The binder covered an aromatic-rich surface of a phage lipoprotein from Paenibacillaceae, made up of a loop bearing phenylalanine and tyrosines and a neighbouring stretch of strands and loops with exposed aspartates. The binder was a nanobody (VHH), numbered sequentially along its chain rather than by an antibody scheme. Every structure and binding outcome described here came from computation, not experiment.

Target sequence: MGKKTLQFIVTLGLLGSLLAGCSSGNNGSNEEIKQLKQEIAALKEENEKLKQANGPESEEHEAAEKEALAEEPEQTPEPDSGLAAELNKAVTIADFAEFTVTGTKFAKIVKPSKPGTFYTYYEAKEPDTTYLAITIKLKSLLESGKSADRFADVTVKYNDKYEYNTFSTIEDQGGADFTYTNITSIEPLKTATLLYLAEVPTEVETGTSPLKAVISMNDKEYELIIR

Starting nanobody: QVQLVEYGGGSVQAGGYLRLSCVASGSSISLYLMGWYRQAPGKERELVASINYDLITNYADSVKGRFTISRDNAKNTVYLQMNSLKPEDTAVYYCAAKHALSTDKVYWGQGTQVTVSS

The two are predicted to dock like this:
């Protein structure tokens, strides 16, 4: 009875992790939306170039660009990088957002800050893993509503070597539940509490190697030193 | 506003199985957090399993590996497959629903009795 129950629990834990991996379809869904956003942006840029390109200048610019890349095996062009975020220190991105990282926390189970009667929570289901949760308080400085999943992308970098993607969630107004960033808009001058969750090996929690988050927002990259 | 009706309760021997259904009406459940609670005599109501909009599932430790929650939004129905039933699973089982974009209202079904004999 106990061995069967333990084996069944472990097997369902693995299946639950596969289902959580599939149920992290919210992660897969966010990636699909991200890819579509990138495609839309690329098509928009191509249309603008086509409007401007009326002759051989387009070929010359492409050739010059290729030669520059070939002659300088330099670093890939980056967005504005080397910016710092610090725990509990507001960062303002003019005409876009003000954000503050208010917490970083390891937890096997991530709950809303003031859990209600019935609420969504996120449990790390793979053996020897935990969640790293990065909490961002974000105020929109836009003139119209923007989907909460479109403000930032967050990745975790461990030991300057290993990268972990996050998925996002958003607390409701009272902190009683999590709702969904892809169906929730942050309205002008309103503030939301966003969480970015990475499922990481427990070594990331228990070890002493460097750990940071890279917050990409409005074509800028901010580094948050976690330890 | 959503209304919930549970089906599939009954009496079984230990080691048996049951499948509960929660049929919703009045609203589509597609944007609802759905769950099963149970209440045994003399005990507080406890969460058994939940499934959200993105199909993320959570289970009480006492039922992990034995129970499976699922949803069929086209049928407006949530299921609880209960395997390897134990006498400790004896309770009234309640379906619960809460809209993803609202935090102040939990809808409950009337409950269905599950009895597991030794």
């Amino acid at each position: 009875m106990g061995k069967k129950t333990l084996q069944f629990i472990v097997t369902l834990g693995l299946l639950g992790s596969l289902l959580a991996g599939c149920s992290s379809g919210n992660n897969g869904s966010n990636e699909e939306i991200k890819q579509l956003k990138q495609e839309i942006a690329a098509l928009k840029e191509e249309n603008e170039k086509l409007k401007q390109a009326n002759g051989p200048e387009s070929e010359e610019h492409e050739a010059a660009e290729k030669e520059a890349l070939a002659e300088e095996p330099e670093q890939t062009p980056e967005p504005d990088s080397g910016l710092a975020a610090e725990l509990n220190k507001a960062v303002t991105i003019a005409d876009f957002a003000e954000f503050t990282v208010t917490g970083t926390k390891f937890a096997k189970i991530v709950k809303p800050s003031k859990p209600g009667t019935f609420y969504t929570y996120y449990e790390a289901k793979e053996p020897d893993t935990t969640y790293l949760a990065i909490t961002i308080k974000l105020k929109s400085l836009l003139e119209s509503g923007k989907s909460a999943d479109r403000f930032a992308d967050v990745t975790v970098k461990y030991n300057d070597k290993y990268e972990y993607n996050t998925f996002s969630t958003i607390e409701d107004q009272g902190g009683a539940d999590f709702t969904y960033t892809n169906i929730t808009s942050i309205e002008p001058l309103k503030t939301a509490t966003l969480l970015y969750l990475a499922e990481v090996p427990t070594e990331v929690e228990t070890g002493t190697s460097p750990l940071k988050a890279v917050i990409s927002m409005n074509d800028k990259e901010y580094e948050l030193i976690i330890r | 506003q959503v209304q919930l009706v549970e089906y599939g309760g009954g009496s079984v021997q230990a080691g048996g199985y049951l499948r509960l259904s929660c049929v919703a009406s009045g609203s589509s459940i597609s944007l609802y957090l759905m769950g099963w609670y149970r209440q045994a005599p003399g005990k507080e109501r406890e969460l058994v399993a939940s499934i959200n909009y993105d199909l993320i599932t959570n289970y009480a430790d006492s039922v992990k590996g034995r129970f499976t929650i699922s949803r069929d939004n086209a049928k407006n129905t949530v299921y609880l497959q209960m395997n390897s039933l134990k006498p400790e699973d004896t309770a009234v089982y309640y379906c619960a629903a809460k809209h993803a974009l609202s935090t102040d209202k939990v809808y409950w079904g009337q409950g269905t009795q599950v009895t597991v004999s030794s």

At the start, all three CDRs and part of the framework met the target, across its T117 to K125 loop and its D172 to I183 stretch. Each trial made one or more swaps in the working design, the best nanobody up to that point, and was compared with it.

## Trial 1: L55H and A96P

L55 in CDR2 had no lasting target contact, while A96 in CDR3 lay against the target's F118. Predicted binding was much weaker, and no reliable pose emerged. Proline may have distorted the base of CDR3, but the swaps were not tested separately.

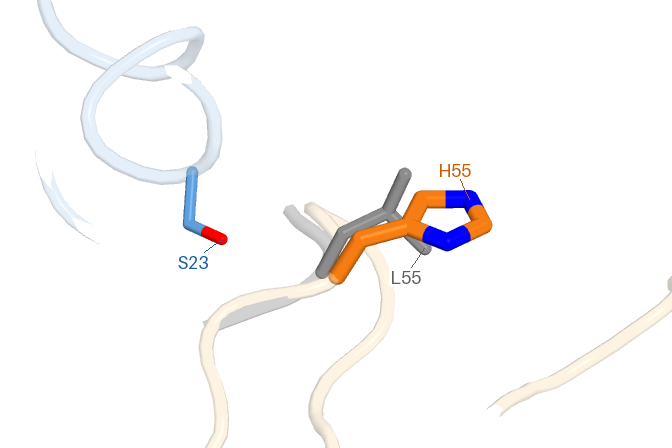
L55H near target S23, with the old side chain gray, the new one orange and target residues blue. Throughout, dashed lines are the polar contacts of just the one model drawn; the text follows the consensus of the predictions, so the two can differ.

## Trial 2: T103L

T103 in CDR3 rested against the target's D172. The predicted effect was strongly negative. Leucine held no lasting contact, the binder shifted, and its Y53 and D54 lost, respectively, a backbone hydrogen bond and a packing contact with target Y180. A small polar residue probably suited the acidic neighbour better.

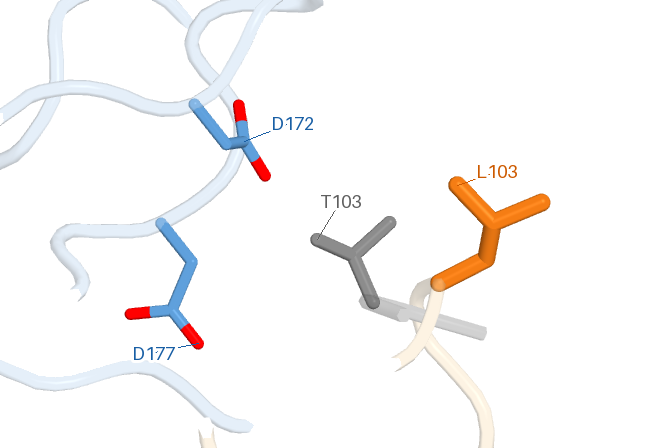
T103L beside target D172 and D177.

## Trial 3: L33V and N58D

L33 in CDR1 touched target F118 and Y119. N58 in CDR2 lay against target Y121 and hydrogen-bonded to its backbone. The modelled interaction got much weaker, leaving no trustworthy pose. Valine has less reach and aspartate lacks the amide's hydrogen-bond donor, so either could have been responsible.

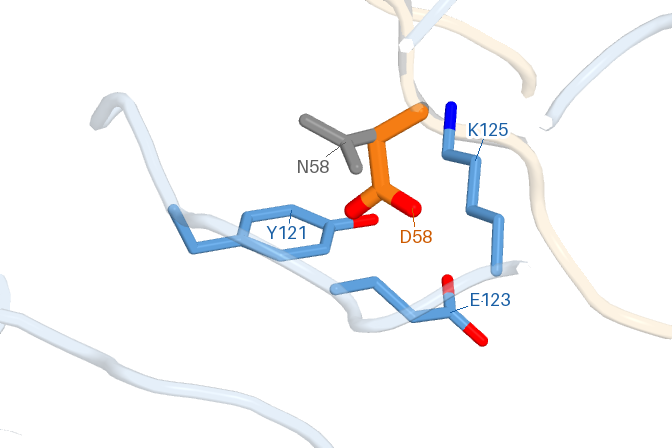
N58D with target Y121, E123 and K125.

## Trial 4: K98D

K98 in CDR3 lay along target F118 and D177, hydrogen-bonding to the backbone of the former and forming a salt bridge with the latter. Predicted binding became far weaker, and the binder could not be placed reliably. Reversing the charge probably turned attraction to D177 into repulsion, while the shorter chain gave up packing.

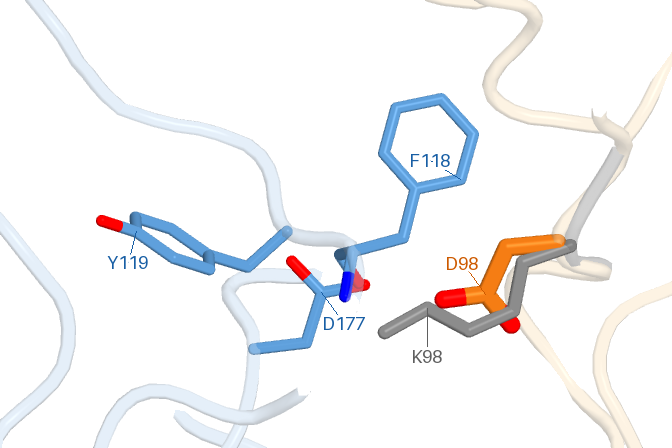
K98D with target F118, Y119 and D177.

## Trial 5: D54F and L55T

In CDR2, D54 leaned on the target's Y180, and L55 had no stable partner. Predicted binding was stronger, and this pair entered the working design. In a shifted pose, F54 met Y180, while T55 remained unengaged. An aromatic ring plausibly suited the tyrosine better than a carboxylate, although neither swap was isolated.

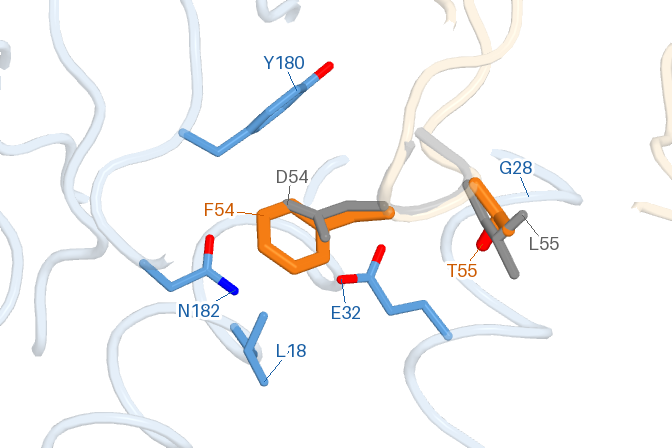
D54F and L55T with target L18, G28, E32, Y180 and N182.

## Trial 6: S50L

S50, at the edge of CDR2, sat against target F118. This swap had a large negative predicted effect. Leucine touched both F118 and Y121 of the target, and as the binder moved, its L47 reached Y121 and its Y53 reached I183. These added contacts do not explain the loss; the extra bulk may have forced a poorer overall fit.

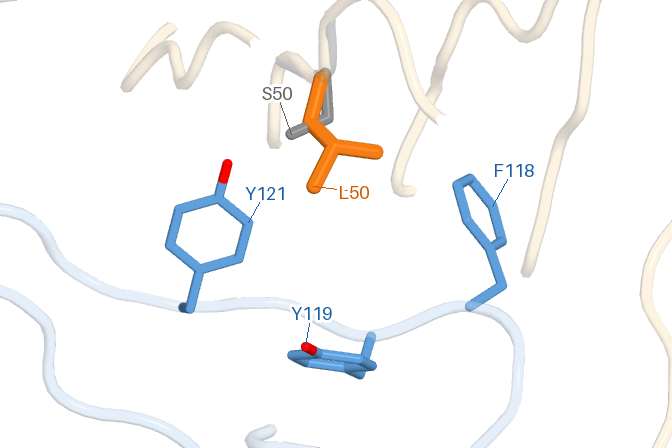
S50L among target F118, Y119 and Y121.

## Trial 7: Y53R and A97S

Y53 in CDR2 lay against target Y180 and hydrogen-bonded to it through its own backbone. A97 in CDR3 only grazed target F118. The modelled interaction became far weaker, with no dependable pose. Loss of the aromatic ring was a plausible cause, though the serine could have contributed.

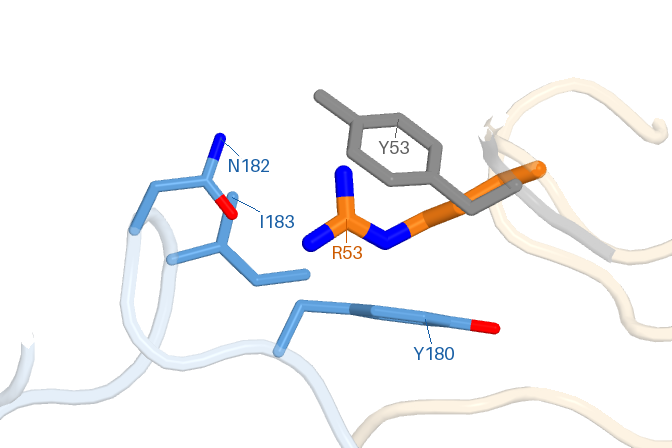
Y53R with target Y180, N182 and I183.

## Trial 8: G35E

G35 in CDR1 just brushed the target's F118. Predicted binding was much weaker, and the complex had no well-defined arrangement. Glycine probably left room for the ring, whereas glutamate would have pushed bulk and charge into a nonpolar space.

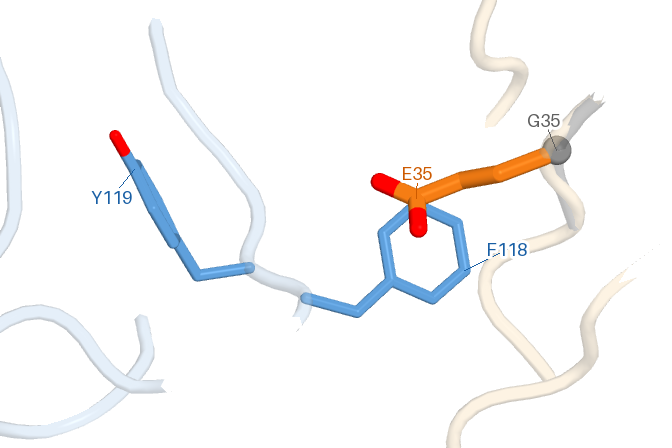
G35E next to target F118 and Y119.

## Trial 9: Y53Q

This swap alone replaced the CDR2 tyrosine that packed and hydrogen-bonded with target Y180. The predicted effect was sharply negative, and no credible pose remained. Glutamine could in principle make the same backbone bond, so the ring probably mattered, either for packing or for shaping the loop.

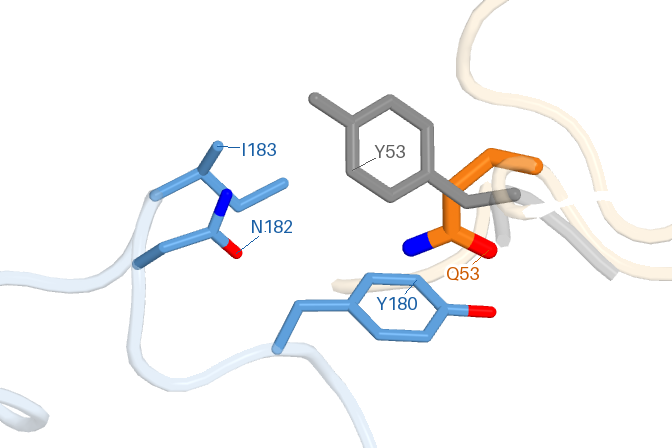
Y53Q with target Y180, N182 and I183.

## Trial 10: L101Q

L101 in CDR3 made a nonpolar contact with target I183. The modelled interaction got stronger, and Q101 joined the working design. Glutamine kept the contact and added a hydrogen bond to the I183 backbone. The pose adjusted, and the backbone of binder S102 gained a bond to target Q173. The amide likely helped by satisfying an exposed backbone group without sacrificing packing.

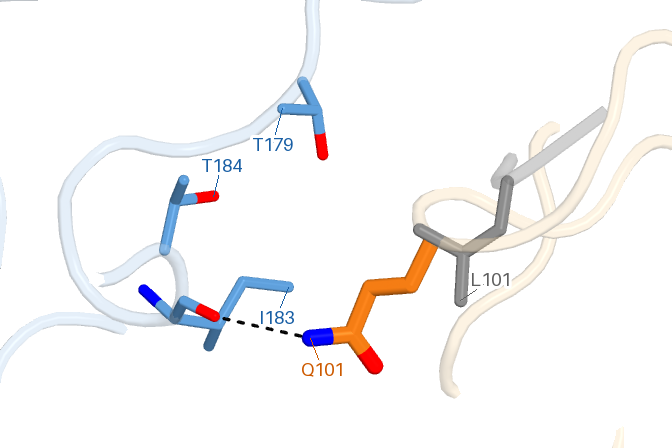
L101Q with target T179, I183 and T184.

## Trial 11: Y53Q and F54Y

Both CDR2 rings contacted target Y180, with Y53 also bonding to it through the backbone and F54 also touching target G13 in the current model. Predicted binding was far weaker, without a reliable pose. Y53Q had already had that effect alone, so the trial said little about tyrosine at position 54.

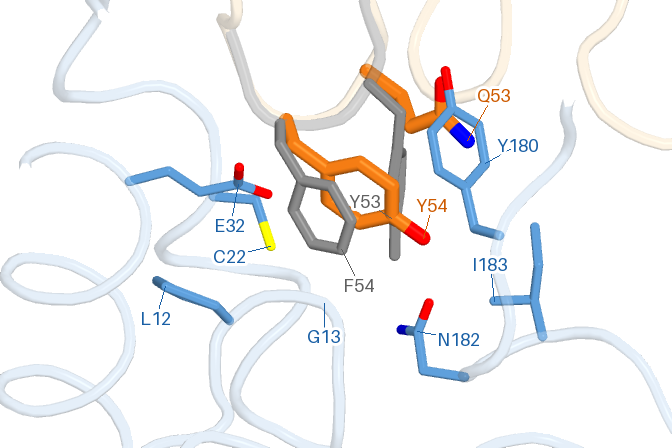
Y53Q and F54Y with target residues including G13, Y180, N182 and I183.

## Trial 12: L33F and S102N

L33 in CDR1 nestled against target F118 and Y119, and the backbone of S102 in CDR3 bonded to target Q173. The pair's predicted effect was strongly negative, and the binder's position became uncertain. Phenylalanine may have crowded the target's rings, or asparagine may have altered the CDR3 loop.

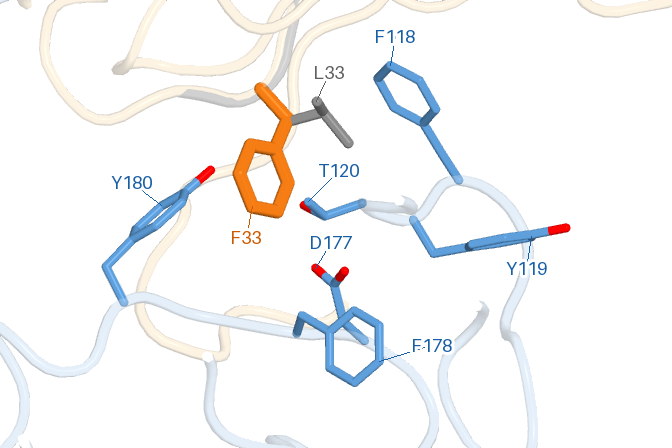
L33F with target residues including F118, Y119, D177 and Y180.

## Trial 13: L33F and I51S

L33, in contact with target F118 and Y119, was swapped together with I51, a CDR2 residue with no persistent target contact. The modelled interaction got much weaker, and no convincing pose resulted. Crowding at 33 was again possible, but I51 typically supports the nanobody core, so serine could also have loosened CDR2.

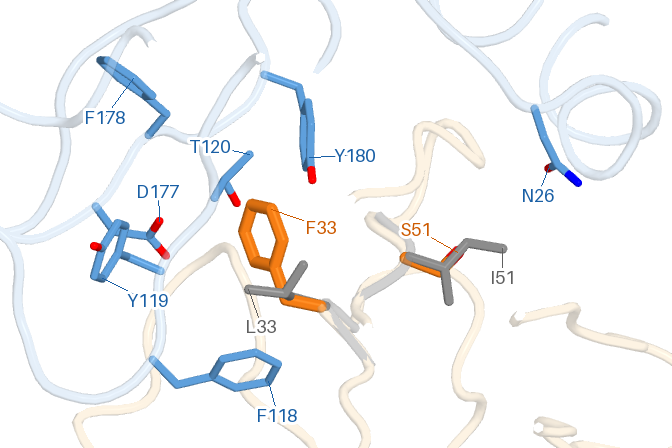
L33F and I51S with target residues including N26, F118, Y119 and Y180.

## Trial 14: L31I and T55S

L31 in CDR1 only skimmed target I183, and T55 in CDR2 had no regular partner. Predicted binding was essentially unchanged, so the working design stayed as it was. The pose shifted and I31 settled against I183, while S55 remained free. These conservative swaps were probably tolerated because they lay at the margin of the interface.

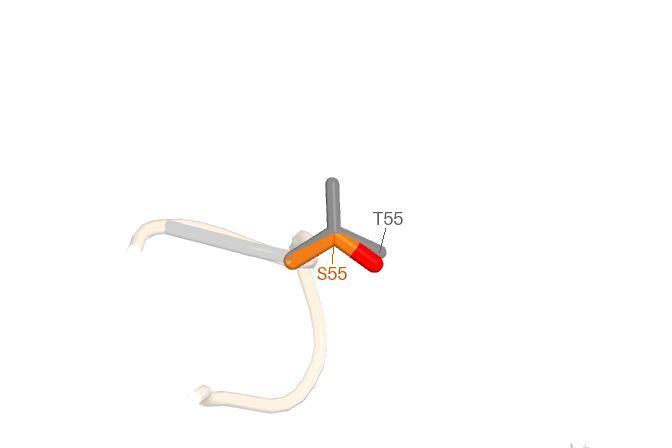
T55S, with no target residue close enough to be drawn.

## Trial 15: L33F and V106I

L33 touched target F118 and Y119, while V106 in CDR3 touched target T117 and F118. Predicted binding came out far weaker, with no secure placement of the binder. Both swaps added bulk around F118. L33F had now accompanied a large predicted loss with three different partners, which made it the likely cause, although it was never tested alone.

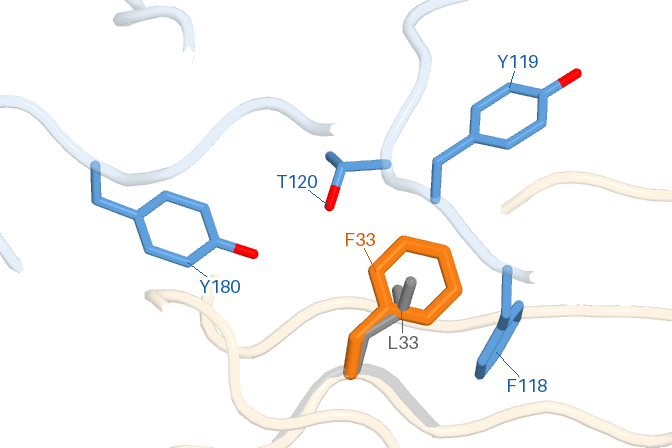
L33F with target F118, Y119, T120 and Y180.

## Trial 16: L33E

Only the CDR1 leucine lying against target F118 and Y119 was changed. The predicted effect was large and negative, and no reliable pose was found. Glutamate probably put an unpaired charge against the rings. Together with the valine and phenylalanine variants, this suggested a site selective for both nonpolar character and leucine's shape.

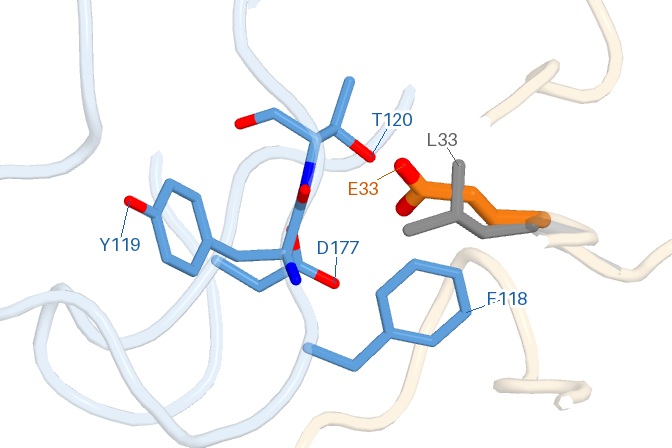
L33E with target F118, Y119, T120 and D177.

## The resulting design

The best design was the one from trial 10, carrying D54F, L55T and L101Q. Its predicted binding was much stronger than that of the starting nanobody, and its interface was modelled with confidence.

Final nanobody: QVQLVEYGGGSVQAGGYLRLSCVASGSSISLYLMGWYRQAPGKERELVASINYFTITNYADSVKGRFTISRDNAKNTVYLQMNSLKPEDTAVYYCAAKHAQSTDKVYWGQGTQVTVSS

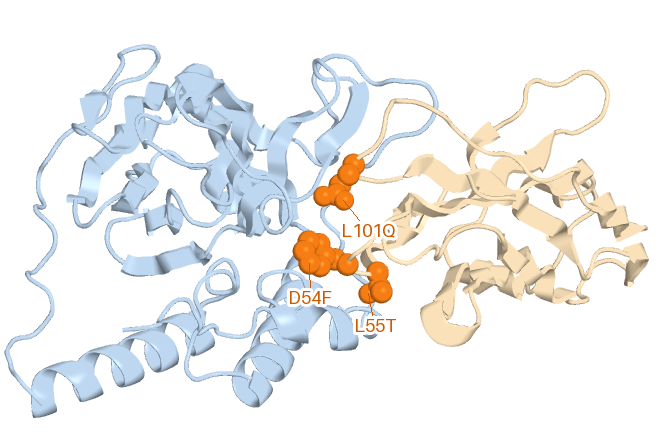
The whole final complex, with the target pale blue, the binder pale orange and the side chains that differ from the start as orange spheres.

## What this target wants

The predictions favor a close, uncrowded fit around target F118. On the binder, that means leucine at 33, small residues at 35, 50 and 96, and the retained Y37 and V106. They also favor lysine at 98, which reached both F118 and the acidic D177 of the target.

At target Y180, the predictions favor aromatic partners in CDR2: tyrosine at 53 and, probably, phenylalanine at 54. Along the target's D172 to I183 stretch, they favor polar CDR3 side chains, with glutamine at 101 and threonine at 103. Binder I56, T57, N58 and K64 held the target's Y121 to K125 segment in both the starting and final models, though none was tested alone.

Binder positions 31 and 55 appeared to allow conservative changes. The predictions argue against added bulk around F118, acidic residues at 33, 35 or 98, loss of the ring at 53, and leucine at 103.